The target is NapD from Betaproteobacteria, a chaperone for periplasmic nitrate reductase. The binding site covers part of its β-sheet and a neighboring helix, and mixes hydrophobic side chains with polar and charged ones. All structures and binding outcomes here are computed predictions, not laboratory measurements.

Target sequence: MNIFSMVIRAVPDHMEDVKAAVLAVPGVELHLEHEGRLIITIEDVPGVRSSDLLKQIQDIPHIASATLAYEYCDEEMPPPPSVKSKKSEERLS

Starting minibinder, 93 residues: SLEDYEVLRRIGRYTIVLVRRMPLSDGGEQIIFAAFDKDDDGVVMMVMPAERLERMSDEEAERELDRSYEDMKRYIEAYFAFPFKESLRRFLN

Predicted starting complex, target first:
Amino acid sequence: MNIFSMVIRAVPDHMEDVKAAVLAVPGVELHLEHEGRLIITIEDVPGVRSSDLLKQIQDIPHIASATLAYEYCDEEMPPPPSVKSKKSEERLS
Amino acid sequence: SLEDYEVLRRIGRYTIVLVRRMPLSDGGEQIIFAAFDKDDDGVVMMVMPAERLERMSDEEAERELDRSYEDMKRYIEAYFAFPFKESLRRFLN
């Protein structure tokens, strides 16, 4: 099973439309909404490719950017590249 | 190491490497790539259709990478501290 963590940035003045559309995508969980950004996770959905789920997000009108924060996989797979090499800082500010 | 990955493009201070290709049901392809700055220990990961990255000018790509880098710094720490950590705990149990 894979979990993708993403920061979605909405075009200004379209946050409510983007939020509603993002939450309608299967496998999505909203964790934070702040300053035009949505912090979400996307879990694998049986019978649906992860790439297609990501495309559903990207095809939503008025998304300005979609940044992949992290991917988690607990299934046996070929060795992936290093899981995100940037570690969290203890404190941002 | 990210330096062992296929380099897709070099844009300003960023080196962009291919992390994974993800086929779409419609025959297209999403890519996950990592962008890193050789003078900074930071990394940002993004997902987008392969042809979108190929069509972006260097200026457009660098601007999007700069913005995504700032978003990751700002929000990834909060995400790991609260909602993402809870999601991982649920997943691991």

At the start, the binder's fourth strand pairs with the target's sheet through a backbone hydrogen bond between binder Met45 and target Leu68. Its second strand meets the target's helix, and its second helix lies across the sheet. Each mutant is built from and compared with the incumbent, the best design so far. All changes are in the binder.

## Mutant 1: positions 22 and 46

The mutant p.Met22His + p.Met46Asp ranks far worse. In the incumbent, Met22 on strand 2 rests against target Ser50 and Ser51, while Met46 on strand 4 grazes target Ala66 and Leu68. The mutant has no reliable placement. Polar replacements may suit these strand positions poorly, but their effects cannot be separated.

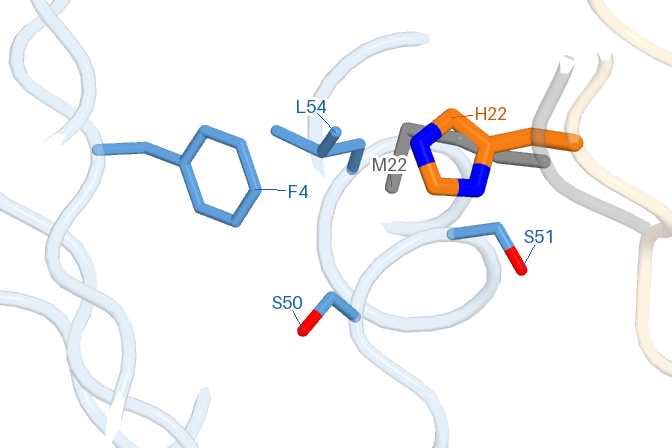
The change p.Met22His, overlaid on the incumbent's pose, with the old side chain gray, the new one orange, and target Phe4, Ser50, Ser51 and Leu54 blue. These views use one predicted model apiece and draw its polar contacts as dashes; the text follows the consensus of the predictions, so the two can differ.

## Mutant 2: positions 68 and 80

With p.Ser68Ala + p.Phe80Tyr, predicted binding is weaker. Ser68 on helix 2 hydrogen-bonds to target Thr67, and loop residue Phe80 touches target Tyr70. One position loses a hydroxyl and the other gains one; without a dependable pose, either could be responsible.

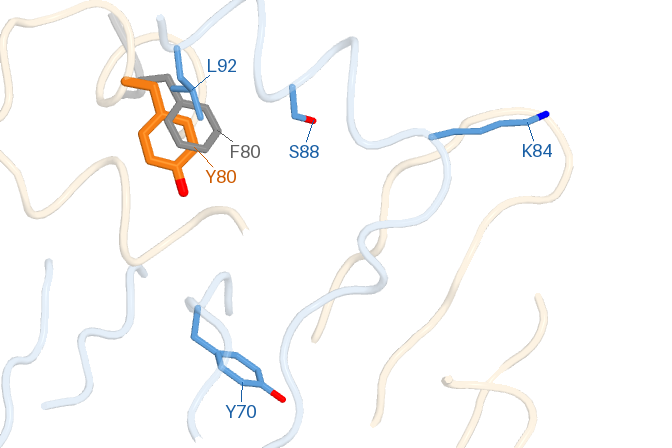
The change p.Phe80Tyr, with target Tyr70 and Lys84.

## Mutant 3: position 75

On its own, p.Tyr75His is expected to hurt. Tyr75 on helix 2 hydrogen-bonds to target His34 and Glu35 and lies against target His34, Arg37 and Ile39. The smaller histidine may not span that patch, although the mutant's placement is uncertain.

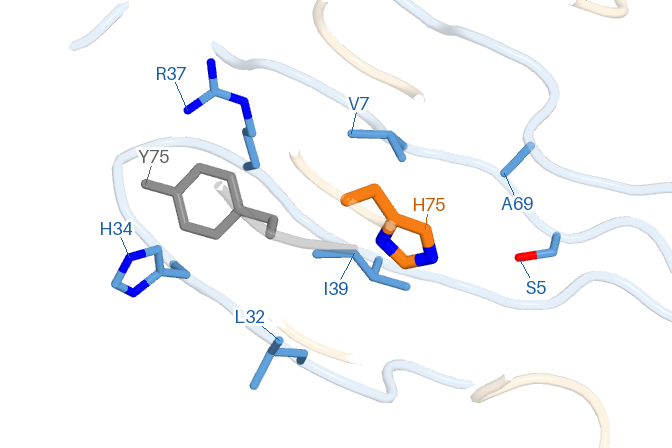
The change p.Tyr75His, with target His34, Arg37 and Ile39.

## Mutant 4: positions 71 and 73

The pair p.Asp71Thr + p.Lys73Arg sharply reduces predicted binding. On helix 2, Asp71 forms a salt bridge with target Arg37, whereas Lys73 has no lasting target contact. Losing the negative charge is a plausible cause, but it is not isolated, and no clear pose emerges.

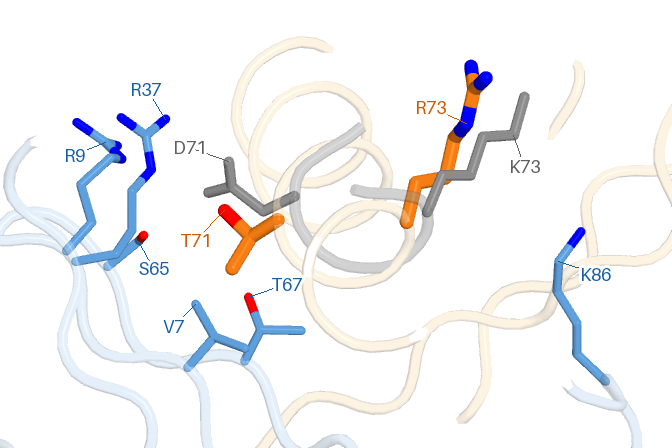
The changes p.Asp71Thr + p.Lys73Arg, overlaid on the incumbent's pose, with target Arg9, Arg37 and Thr67.

## Mutant 5: position 75

The change p.Tyr75Lys ranks far worse. It replaces an aromatic ring with a flexible, positive side chain near target Arg37. Lost packing and charge repulsion may both contribute, though the complex is too uncertain to show either.

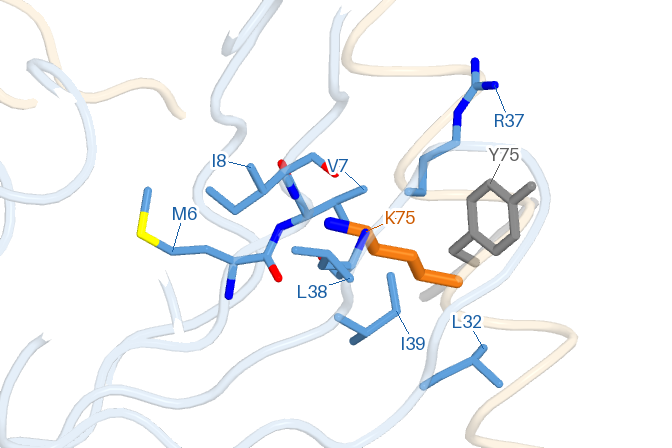
The change p.Tyr75Lys, overlaid on the incumbent's pose, with target Val7, Arg37 and Ile39.

## Mutant 6: positions 32 and 67

With p.Ile32Leu + p.Arg67Tyr, predicted binding is essentially unchanged. The pose shifts, but Leu32 on strand 3 meets target Leu68 as isoleucine does. Tyr67 on helix 2 keeps contact with target Arg9 while removing a like charge beside it. That apparent relief brings no net gain in this pair, and the incumbent stays.

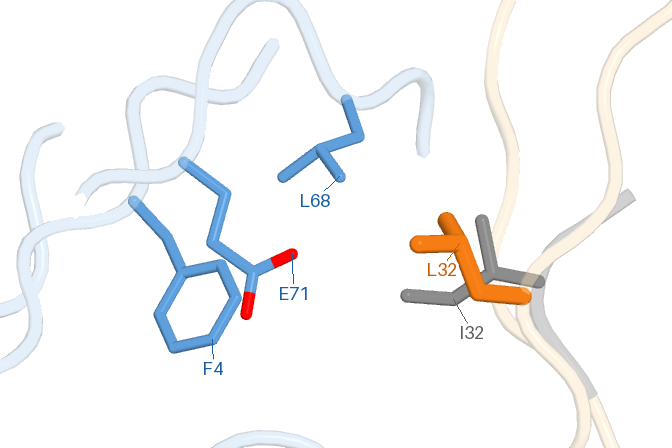
The change p.Ile32Leu, with target Phe4, Leu68 and Glu71.

## Mutant 7: positions 47 and 75

Combining p.Val47Pro + p.Tyr75His makes predicted binding much weaker, with no trustworthy pose. The backbone of Val47 on strand 4 hydrogen-bonds to target Gln58. Proline lacks an amide hydrogen and often distorts strands, so it may add to the cost seen with p.Tyr75His alone.

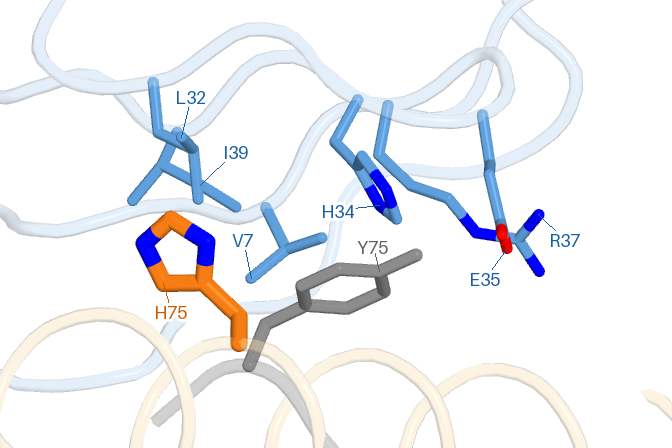
The change p.Tyr75His, overlaid on the incumbent's pose, with target His34, Glu35, Arg37 and Ile39.

## Mutant 8: positions 45 and 91

The mutant p.Met45Phe + p.Phe91Met ranks worse. Met45 both pairs with and packs against target Leu68, while Phe91 on helix 3 makes no regular target contact. A rigid ring might disturb the strand pairing, or Met91 might affect the binder's fold; the unresolved pose cannot distinguish these.

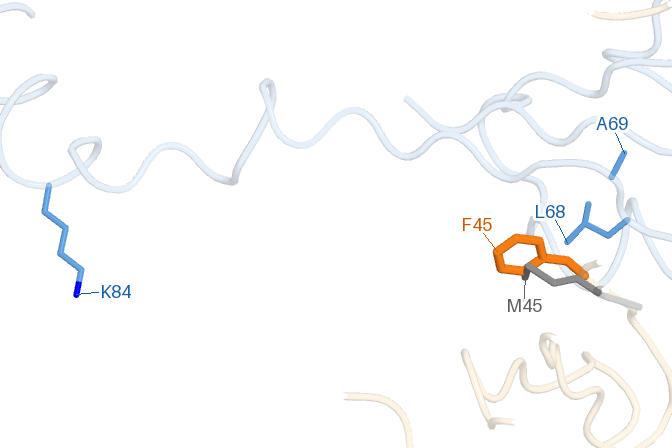
The change p.Met45Phe, with target Leu68, Ala69 and Lys84.

## Mutant 9: positions 75 and 76

The pair p.Tyr75His + p.Ile76His ranks about level with the incumbent and is not kept. The binder adopts a different pose, and neither histidine holds the target: the tyrosine's contacts disappear, as does that of Ile76 with target Ala69. The contacts do not explain why this pair fares better than p.Tyr75His alone.

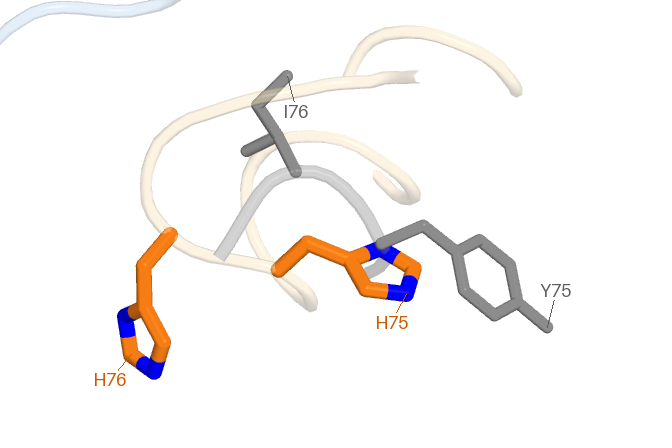
The changes p.Tyr75His + p.Ile76His, with the old binder overlaid on the new pose and no target residue close enough to draw.

## Mutant 10: position 47

The change p.Val47Phe leaves predicted binding about the same. Phe47 keeps the backbone bond to target Gln58, and its ring reaches target Met6, Leu54, Gln58, Ala66 and Leu68. As the pose shifts, however, binder Tyr75 loses its bond to target His34 and binder Ile76 leaves target Ala69. Gains and losses may cancel; valine stays.

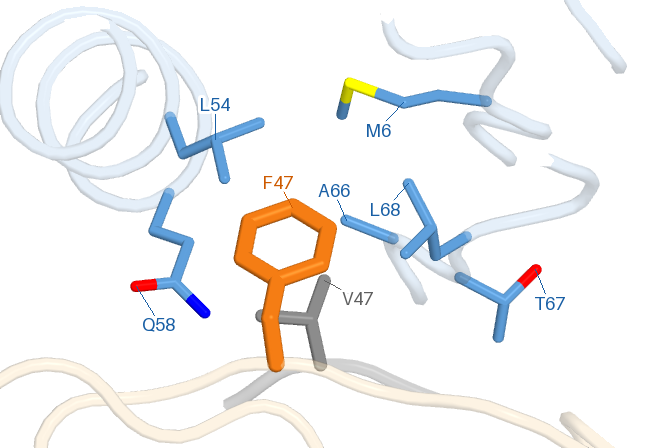
The change p.Val47Phe, with target Met6, Leu54, Gln58 and Leu68.

## Mutant 11: position 24

The change p.Leu24Tyr is expected to make little difference. Leu24 on strand 2 lies against target Ser51 and Lys55; tyrosine, in a shifted pose, retains only the lysine contact. The larger side chain appears to add nothing useful and is not adopted.

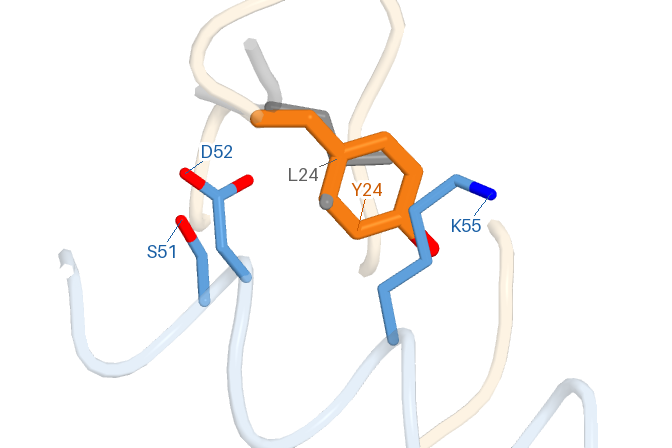
The change p.Leu24Tyr, with target Ser51, Asp52 and Lys55.

## Mutant 12: positions 74 and 78

With p.Arg74Phe + p.Ala78His, predicted binding is much stronger, and this mutant becomes the incumbent. On helix 2, the salt bridge from Arg74 to target Glu35 gives way to Phe74 packing against target Leu32, His34, Arg37 and Ile39. His78 reaches target Leu32 and His34, where alanine has no stable contact. The rings probably cover this partly hydrophobic patch better, though neither can be credited alone.

The pose also shifts. Binder Val47 meets target Leu54, and hydrogen bonds join binder Asp71 to target Ser65 and the binder's Leu24 backbone to target Arg49. Binder Tyr75 leaves target His34, and binder Arg67 stops packing against target Arg9.

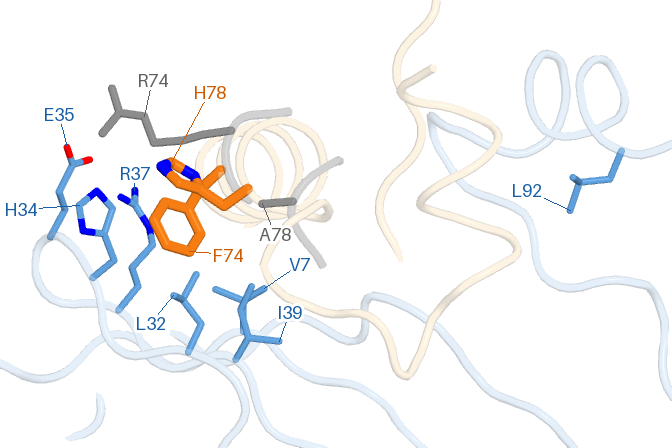
The changes p.Arg74Phe + p.Ala78His, with target Leu32, His34, Glu35, Arg37 and Ile39.

## Mutant 13: position 20

The change p.Arg20Ile ranks worse than the new incumbent. Arg20 on strand 2 forms a salt bridge with target Glu71 and touches target Met77. Isoleucine does neither, and binder Asp71 loses a hydrogen bond to target Thr67 as the pose moves. Arginine's reach and charge both seem useful here.

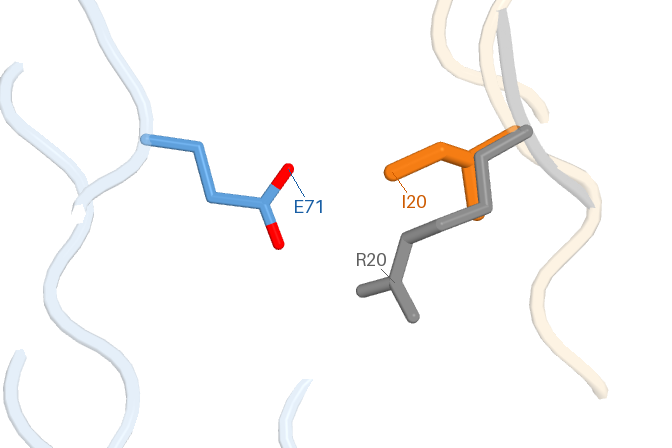
The change p.Arg20Ile and target Glu71, with the old binder overlaid on the new pose.

## Mutant 14: position 67

The change p.Arg67Leu greatly improves predicted binding and is carried forward. Arg67 hydrogen-bonds to the backbone of target Ala64; leucine instead rests on target Ser65. In the shifted pose, binder Glu70 gains a salt bridge with target Arg9, and binder Met45 and Ser87 reach target Tyr70.

Removing a positive charge may make target Arg9 easier to engage. Yet tyrosine also removes it in mutant 6, without benefit, so leucine's shape or the different surrounding sequence probably matters too.

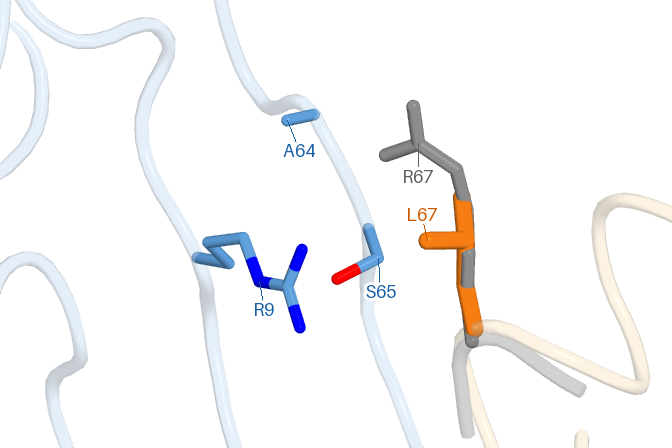
The change p.Arg67Leu, with target Arg9, Ala64 and Ser65.

## Mutant 15: positions 41 and 82

The pair p.Asp41Asn + p.Phe82Pro is expected to hurt. Neither original residue consistently touches the target. Asn41 on strand 4 only brushes target Lys84, and Pro82 on helix 3 finds no steady partner. Binder Met45 and Ser87 leave target Tyr70, and binder Arg90 loses its salt bridge with target Glu71. The effect seems indirect, perhaps through proline repositioning helix 3.

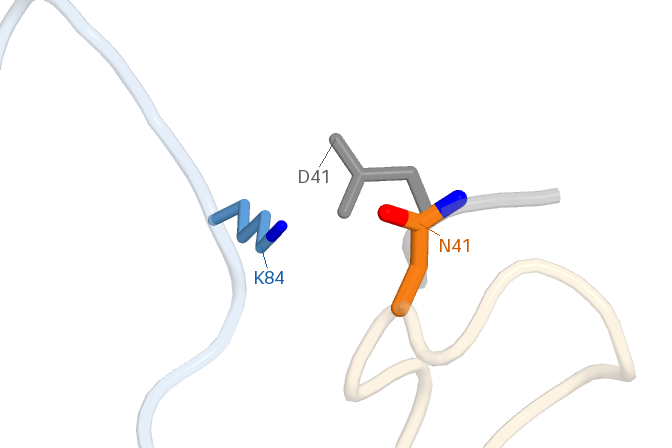
The change p.Asp41Asn and target Lys84, with the old binder overlaid on the new pose.

## Mutant 16: position 79

With p.Tyr79Ile, predicted binding is reduced. Loop residue Tyr79 hydrogen-bonds to target His31 and packs against it and target Ile39; isoleucine apparently lacks the reach. The shifted binder gains contacts with target Glu29, His31 and Leu32 elsewhere, but loses those of Met45 and Ser87 with target Tyr70 and of Arg90 with target Glu71.

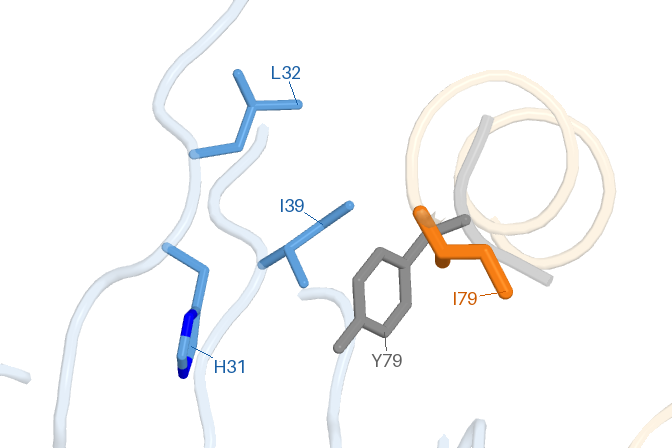
The change p.Tyr79Ile, with target His31, Leu32 and Ile39.

## Mutant 17: position 79

The change p.Tyr79Phe ranks worse. The ring still meets target His31 and Ile39, but the hydrogen bond is gone. The pose shifts, separating binder Met45 from target Tyr70 and breaking the bridge from binder Arg90 to target Glu71. Since only the hydroxyl is removed, it probably helps position the binder.

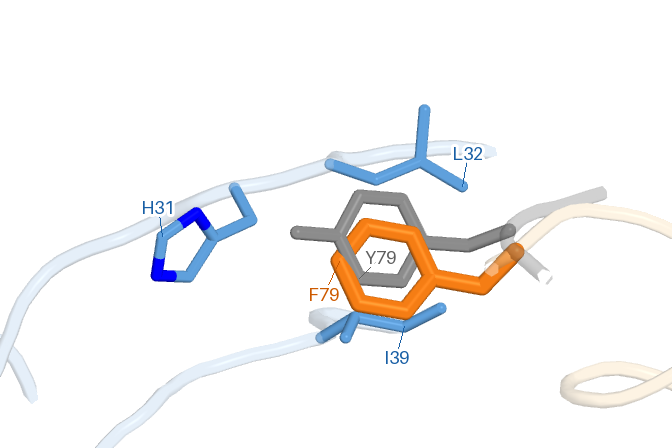
The change p.Tyr79Phe, with target His31, Leu32 and Ile39.

## Mutant 18: positions 42 and 68

For p.Gly42Pro + p.Ser68Ala, predicted binding is far weaker. Ala68 touches target Thr67 but lacks serine's hydrogen bond, while position 42 on strand 4 has no stable contact either way. Binder Leu67, Glu70 and Tyr79 lose, respectively, packing with target Ser65, the bridge to target Arg9 and the bond to target His31. Both mutants containing Ala68 fare worse, suggesting that the hydroxyl matters, but neither isolates it, and proline may distort the strand.

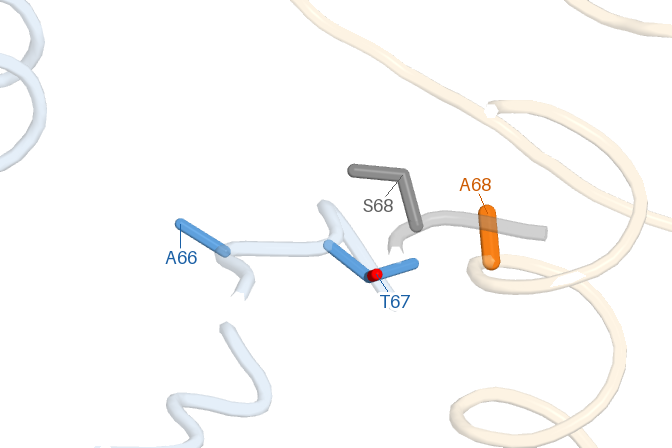
The change p.Ser68Ala, with target Ala66 and Thr67.

## Mutant 19: positions 64 and 88

The mutant p.Glu64Gln + p.Leu88Ile ranks worse. Both positions acquire steady contacts: Gln64 on helix 2 hydrogen-bonds to the backbone of target Ala64, and Ile88 on helix 3 meets target Tyr70. Further contacts appear elsewhere, but binder Met45 leaves target Tyr70 and binder Arg90 loses its bridge to target Glu71. Those losses may outweigh the additions.

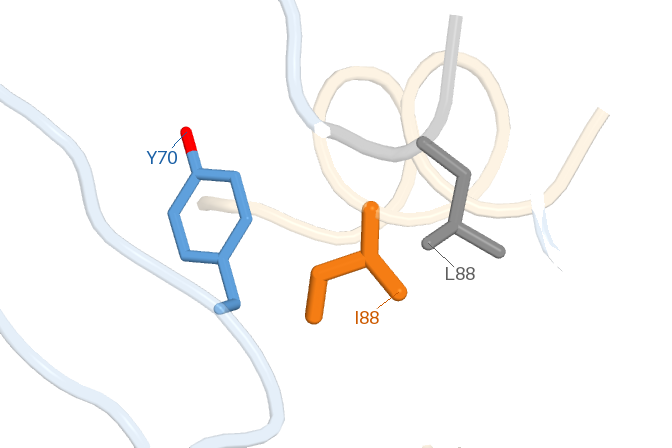
The change p.Leu88Ile and target Tyr70, with the old binder overlaid on the new pose.

## What the target favors

The best design is mutant 14, which carries p.Arg67Leu + p.Arg74Phe + p.Ala78His and ranks far better than the start. Its interface is predicted with confidence.

Final sequence: SLEDYEVLRRIGRYTIVLVRRMPLSDGGEQIIFAAFDKDDDGVVMMVMPAERLERMSDEEAERELDLSYEDMKFYIEHYFAFPFKESLRRFLN

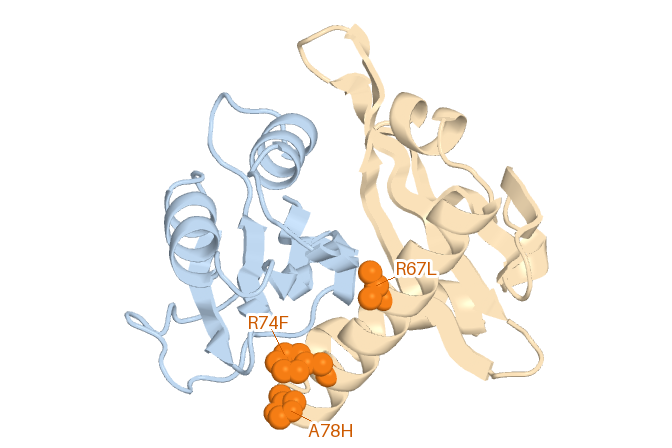
The final complex, with the target pale blue, the binder pale orange, and the side chains from p.Arg67Leu + p.Arg74Phe + p.Ala78His as orange spheres.

The predictions favor a binder that lays rings across the target's sheet. Binder Phe74 and His78, introduced together, cover the region around target His34, and binder Tyr75 packs against target Val7, Ile39, Ala69 and Tyr70. Position 79 favors a ring with a hydroxyl for target His31, and position 67 favors leucine over arginine beside target Ser65.

Around this packing, the favored design matches polar groups. Binder Glu70 and Asp71 offer negative charge to target Arg9, with Asp71 also bridging to target Arg37. Binder Arg20 and Arg90 offer positive charge to target Glu71, and binder Ser68 a hydroxyl to target Thr67. Binder Met45 pairs with target Leu68, while hydrophobic Met22, Leu24 and Val47 lie against the target's helix.

The predictions disfavor lysine or a lone histidine substitution at binder position 75, isoleucine at 20, and loss of the hydroxyl at 79. Strand prolines and removal of the polar groups at 68 or 71 also look risky, although that evidence comes only from paired changes. Extra local contacts are not expected to help when they cost established ones elsewhere.